A phenylalanine on a strand near the target's C-terminus lies at the heart of this site, where side chains from two binder strands and the binder's helix gather around its ring. The target is a Nocardia protein of peptidase inhibitor family I36, or possibly one domain of it, and the binder is a 77-residue miniprotein.

Target sequence: MRNALIYTRALTALVATTTAFAAGSGATTAPAYASPPAAFVAAKSCGFEFTYSRPSVYPPQIKGNGVAQCDAPPEEHFLTLSLEYKQGGQWVTAAYINDSGIPPGPPNSRSYEVSAACYAGTWRVSMSVTGRLQGIPFVFSDYSGTREISTSQCPSR

Starting binder: MEEKDVRRKMRAFPGGPGGKELVFAVDYIYENEVIFEAIVIIPFDPEKSAEEYLRETREAMEEVLRLFREFLRRRNQ

Predicted structure:
Amino acid sequence: MRNALIYTRALTALVATTTAFAAGSGATTAPAYASPPAAFVAAKSCGFEFTYSRPSVYPPQIKGNGVAQCDAPPEEHFLTLSLEYKQGGQWVTAAYINDSGIPPGPPNSRSYEVSAACYAGTWRVSMSVTGRLQGIPFVFSDYSGTREISTSQCPSR
Amino acid sequence: MEEKDVRRKMRAFPGGPGGKELVFAVDYIYENEVIFEAIVIIPFDPEKSAEEYLRETREAMEEVLRLFREFLRRRNQ
């Protein structure tokens, strides 16, 4: 099974630096690679952005938010947005939404919100998309940052 | 600069170079500027399930987050 390849760069006003890494192994050093895939600017894409860096707390609820947009209409786009909390070292889904609508292109976007009853603990927002754009399948998933919620903010589970 | 003040945006590019890869970009945005970017490339295998790919992308995103945290640590010194 092949691991993912990861290329990174820091984008500052003064310096941009590119570094490549092999994902999936804890002991790997960055491999020597050719530059990242060319022409991202010209290629069509489907994107997602979390509206906030972490889940939003509005007692008695906690919420996750994001937006989706596609540069060209995909044939399929299946999005899941979830609120998860940590229990016993594992992430547990508290609430989720699914959407199969086609996100619009710039300057428009499609907004999503998922809500759950708020409890103390560690929470995050999770997303996944599967779809097909220009005849080719795509899939991606991501997490927001975590938010620690105290018992003074929301009750214990 | 704190991690909580940085947003994350993803874009998937089906087909990638050569048409045999799943490629996505992860942008970390502070005050409306991209400050760190990761490009993730996963070889396309038509025999893998969507669930297996989703797991692989999530594992890659955890590695991207670790690399971003390293970037922040160095920048904040």

All structures and binding effects here are computed, and would need confirming by experiment.

That phenylalanine, target F140, meets binder M10, A12, F24 and T57. The binder's first strand pairs with the target backbone at C46 and F48, and its third strand pairs with target residues L5 to L11. Every mutation is in the binder, and each candidate is built on and compared with the running best, initially the starting design.

## Candidate 1: R11→Y + F44→I

This pair is predicted to be harmless, with no gain. On the first strand, tyrosine rests against target K44, whereas arginine lies against target G47. In a loop, isoleucine gives up the phenylalanine's contact with target P137. The starting design remains the running best.

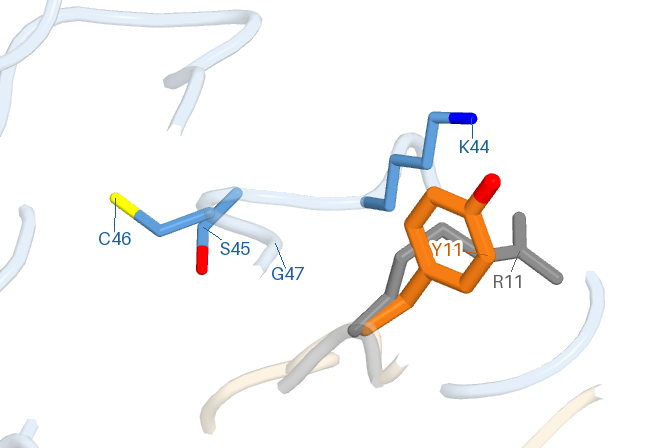
R11→Y, with the old side chain in gray, the new one in orange, and target K44, S45, C46 and G47 in blue. Here and below, any dashes link polar atoms that lie close in one sampled model; the text goes by what most predictions agree on, which may be fewer bonds.

## Candidate 2: Y53→H

Histidine at this helix position brings a large predicted gain. Both rings lie against target V139, so the direct contact does not explain the difference. Elsewhere, binder R8 gains a backbone hydrogen bond with target F50 and binder R7 reaches target S53, while binder P17 and T57 lose contacts. The smaller ring may let the binder settle into better strand pairing. This becomes the running best.

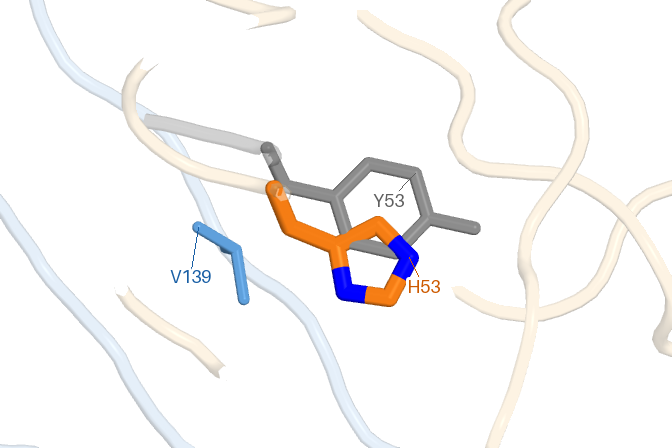
Y53→H beside target V139.

## Candidate 3: E56→R

Reversing this charge on the helix leaves predicted affinity about the same. Glutamate lies against target R2, while arginine only grazes target N3. The acidic side chain apparently contributes little despite its basic neighbor, and the mutation is set aside.

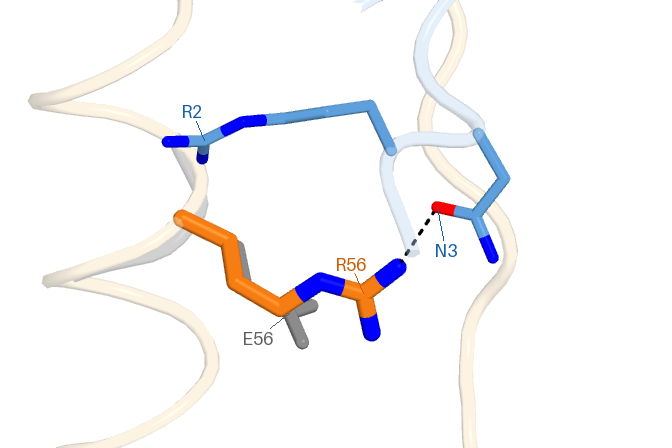
E56→R near target R2 and N3.

## Candidate 4: K9→R

The swap is predicted to be neutral. On the first strand, lysine already touches target E49, and arginine adds a salt bridge to it. Binder P14 and F24 meanwhile lose hydrophobic contacts along target F138 to F140, which may offset the new bridge. The running best is unchanged.

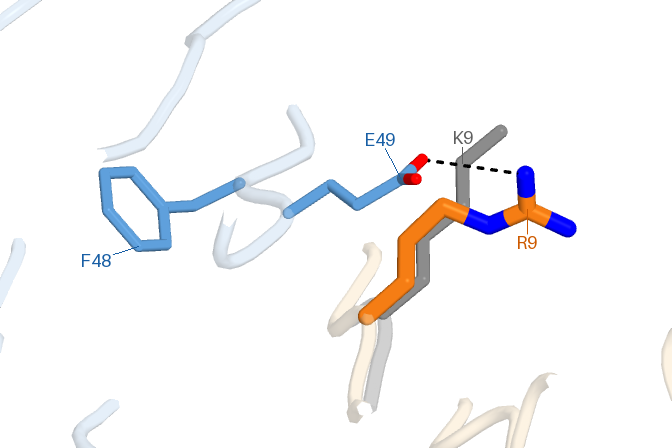
K9→R with target F48 and E49.

## Candidate 5: E59→D + E63→Y

These helix mutations yield neither a predicted gain nor a loss. Shortening residue 59 removes a marginal contact with target M1. Tyrosine at 63 keeps the contact with target I6 and extends to target A23. A ring seems a reasonable match for those nonpolar neighbors, but the pair is not carried forward.

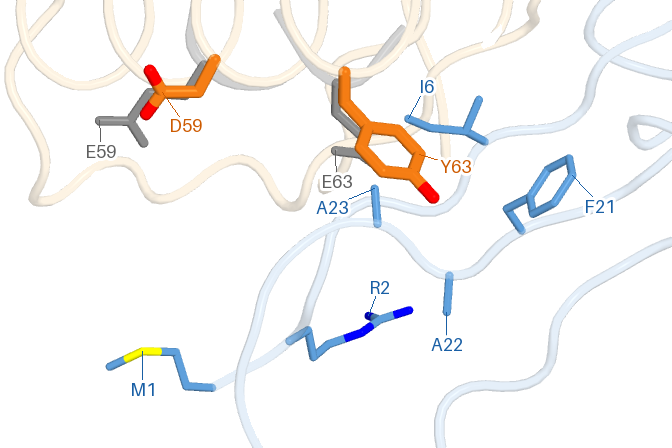
E59→D + E63→Y among target residues including M1, I6 and A23.

## Candidate 6: E37→M + F44→N

Predicted affinity holds steady. On the third strand, methionine loses the glutamate's salt bridge to target R9, but preserves the backbone hydrogen bond and adds packing against target L11. Asparagine at 44 only brushes target I136 and P137. Nonpolar contact may make up for the lost charge pair, and neither mutation is kept.

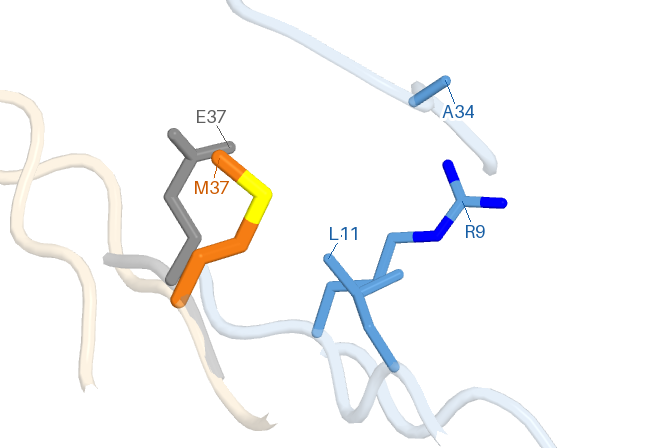
E37→M with target R9, L11 and A34.

## Candidate 7: F24→L

Leucine here is predicted to be helpful. On the second strand, phenylalanine presses against target V139 and F140, which leucine only skims, so closer local packing is not the explanation. A smaller hydrophobic residue may ease crowding, consistent with binder T57 regaining its hydrogen bond to the backbone of target S141. The mutation joins Y53→H in the running best.

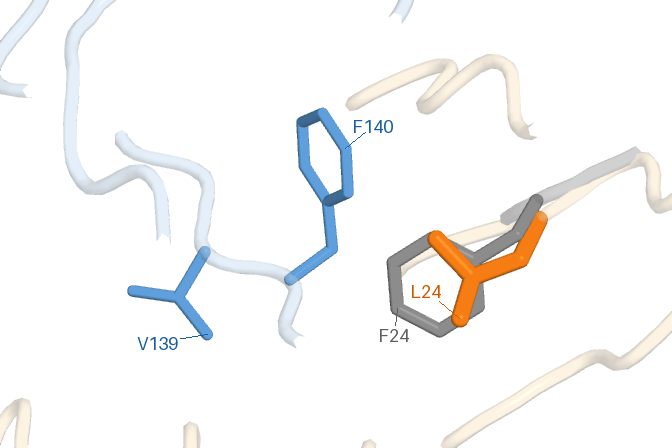
F24→L next to target V139 and F140.

## Candidate 8: R8→K + K9→R

Predicted affinity increases with this first-strand pair. Lysine at 8 retains the backbone bond to target F50 and the salt bridge to target D142, and adds packing on that aspartate and a hydrogen bond to the backbone of target Y143. Arginine at 9 again forms a salt bridge with target E49.

Net charge is unchanged, so the benefit probably comes from how each side chain fits its acidic partner. K9→R was neutral on an earlier background, but R8→K is never tested alone, so the credit stays with the pair. Both enter the running best.

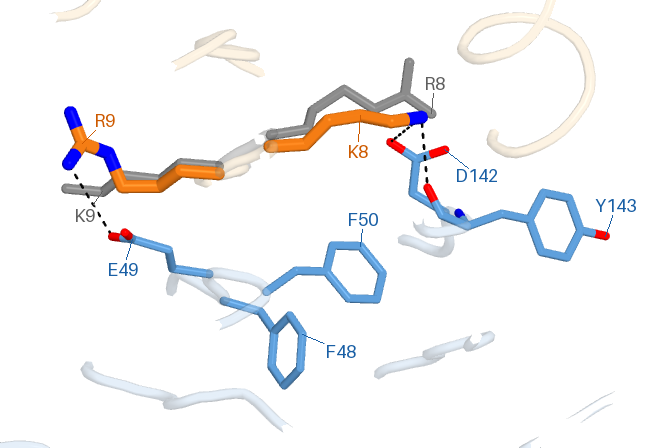
R8→K + K9→R with target F48, E49, F50, D142 and Y143.

## Candidate 9: I39→V

Trimming this third-strand residue is predicted to be harmless. Valine keeps the backbone bond to target Y7, while its side chain trades target Y7 and F40 for target P36. Both residues are beta-branched and suit a strand, which may explain the tolerance. Isoleucine stays.

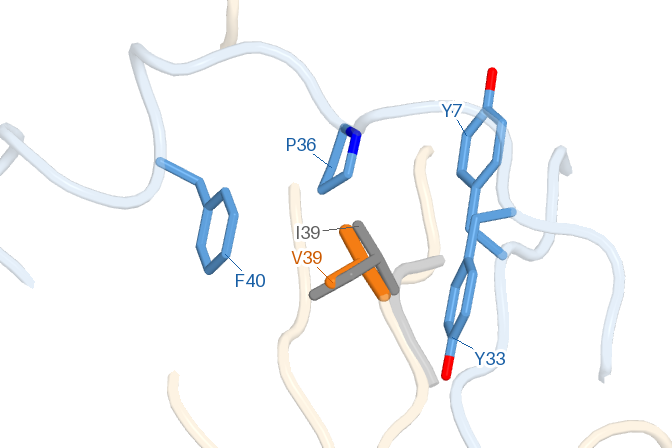
I39→V amid target Y7, Y33, P36 and F40.

## Candidate 10: I41→F + R74→Q

Together these make little difference to predicted affinity. Phenylalanine maintains the third strand's backbone bond with target L5 and adds contacts with target Y7 and P37. On the helix, glutamine drops a faint contact with target T28. Extra packing does not guarantee a gain, and the pair is left behind.

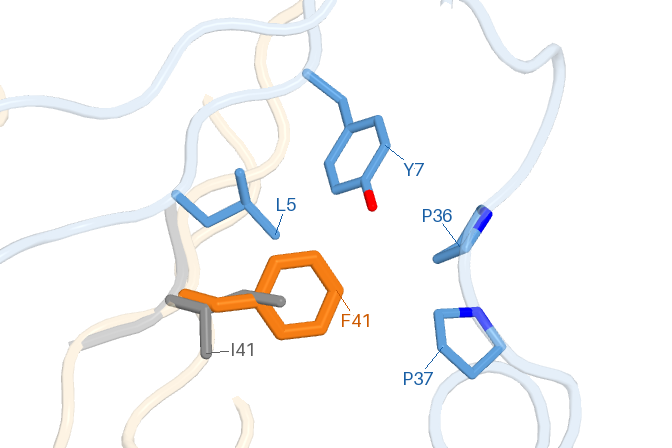
I41→F with target L5, Y7, P36 and P37.

## Candidate 11: P43→D

The predicted effect is neutral. Proline, at the end of the third strand, sits against target N3, while aspartate finds no lasting partner. That contact appears dispensable, though the running best keeps its proline.

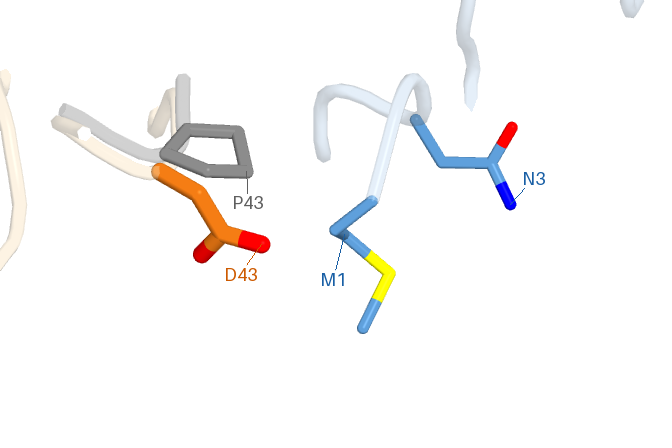
P43→D near target M1 and N3.

## Candidate 12: M10→R + P43→V

This combination causes a large predicted loss. Like methionine, arginine at 10 pairs with the backbone of target F48 and touches target F140 and D142. It adds a salt bridge to that aspartate and a hydrogen bond to the backbone of target S141, while binder R9 loses its bridge to target E49. Valine at 43 lets go of target N3.

Burying a charge beside target F140 may cost more than the new bonds repay. The tolerance of P43→D also points toward position 10, but valine could have its own cost, so the cause is not isolated. Both are rejected.

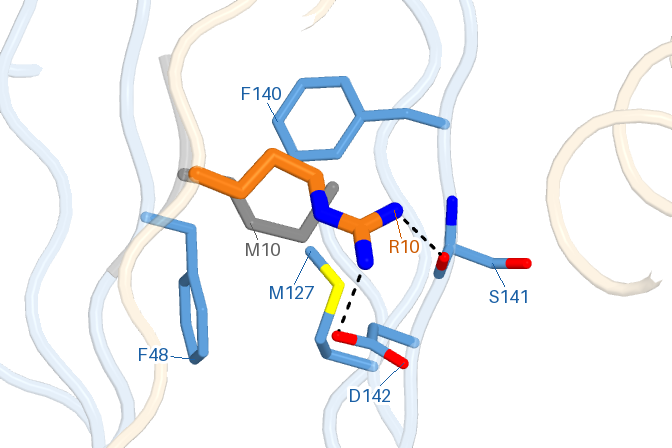
M10→R with target F48, M127, F140, S141 and D142.

## Candidate 13: R58→K

Lysine on this part of the helix is predicted to be harmless. It still lies along target S141 and Y143 but lacks arginine's hydrogen bond to the serine. Binder L54 and T57 form new hydrogen bonds to that serine, perhaps compensating. Arginine is retained.

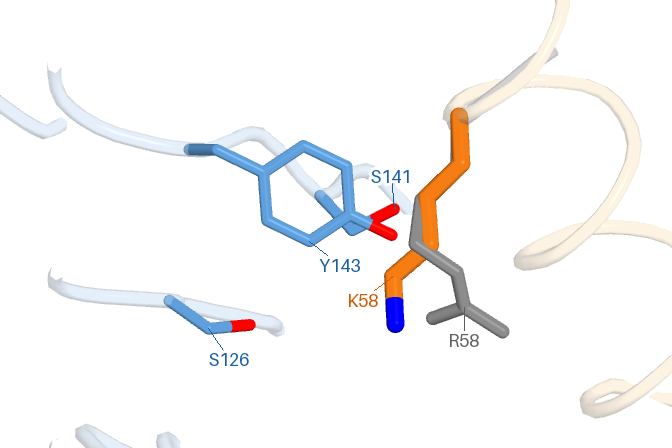
R58→K beside target S126, S141 and Y143.

## Candidate 14: F44→Y

Adding a hydroxyl leaves predicted affinity essentially unchanged. Either ring rests on target P137. Since candidates carrying isoleucine or asparagine here also fare about the same, this loop position seems permissive. The mutation is not adopted.

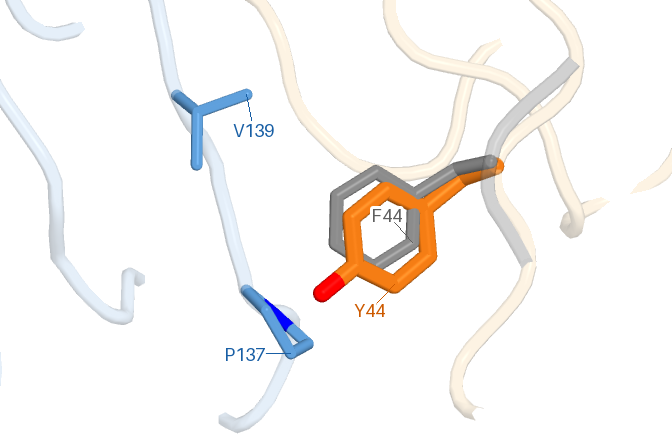
F44→Y with target P137 and V139.

## Candidate 15: E37→Q

Removing this charge is predicted to be neutral. Glutamine replaces the salt bridge to target R9 with a hydrogen bond, and preserves both the backbone pairing and the contact with target L11. As with methionine earlier, strand pairing may matter more than charge. Glutamate remains.

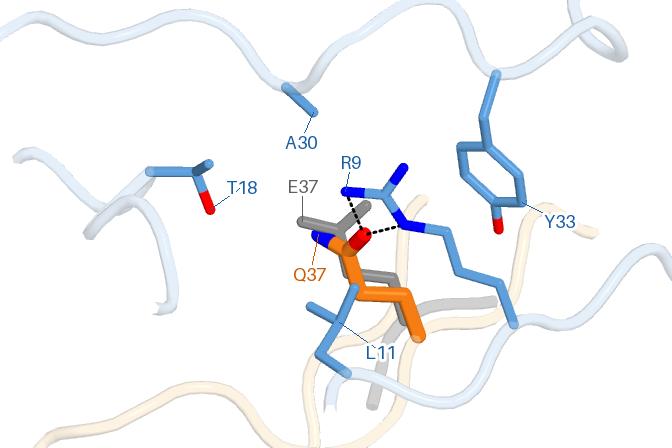
E37→Q among target residues including R9 and L11.

## Candidate 16: A12→S

No predicted gain or loss follows. Serine keeps the first strand's backbone bond to target C46 and the contact with target F140, and also touches target F138. It is probably small enough to fit beside these rings despite its polarity. The running best keeps alanine.

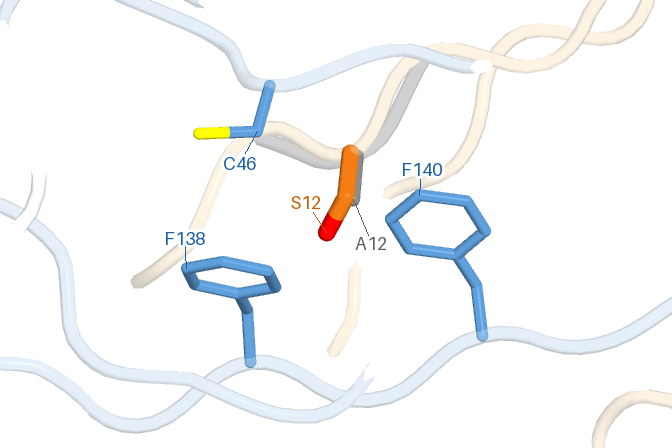
A12→S with target C46, F138 and F140.

## Candidate 17: V6→Q

Glutamine in the loop before the first strand is predicted to be harmful. Both side chains make only glancing contact with target S53, which leaves the loss unexplained locally. Neighboring binder R7 loses its packing on that serine, so the loop may shift. The mutation is dropped.

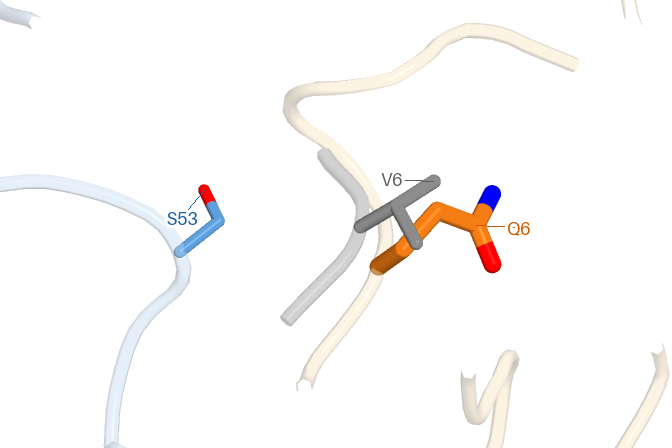
V6→Q near target S53.

## The overall best

Candidate 8 is the overall best, carrying R8→K + K9→R + F24→L + Y53→H. It shows a large predicted gain over the start, and its interface is modelled with confidence.

Final binder: MEEKDVRKRMRAFPGGPGGKELVLAVDYIYENEVIFEAIVIIPFDPEKSAEEHLRETREAMEEVLRLFREFLRRRNQ

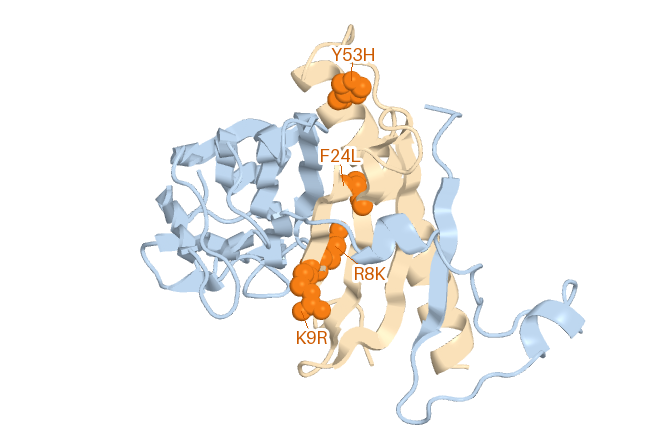
The final complex, with the target in pale blue, the binder in pale orange, and side chains that differ from the start as orange spheres.

## What this target wants

The predictions favor a binder that pairs backbones along two stretches: binder positions 8, 10 and 12 with target F50, F48 and C46, and binder positions 35, 37, 39 and 41 with target L11, R9, Y7 and L5. Side chains at binder 37, 39 and 41 tolerate the changes tried, all of which preserve that pairing.

Around target V139 and F140, the favored binder residues are moderate or small in size: methionine at 10, alanine or serine at 12, leucine at 24 and histidine at 53. Target D142 and E49 are best matched by lysine at binder 8 together with arginine at 9.

The predictions argue against the bulkier phenylalanine at binder 24 and tyrosine at 53, against glutamine at 6, and against M10→R + P43→V, most plausibly because it puts a charge against the central target phenylalanine.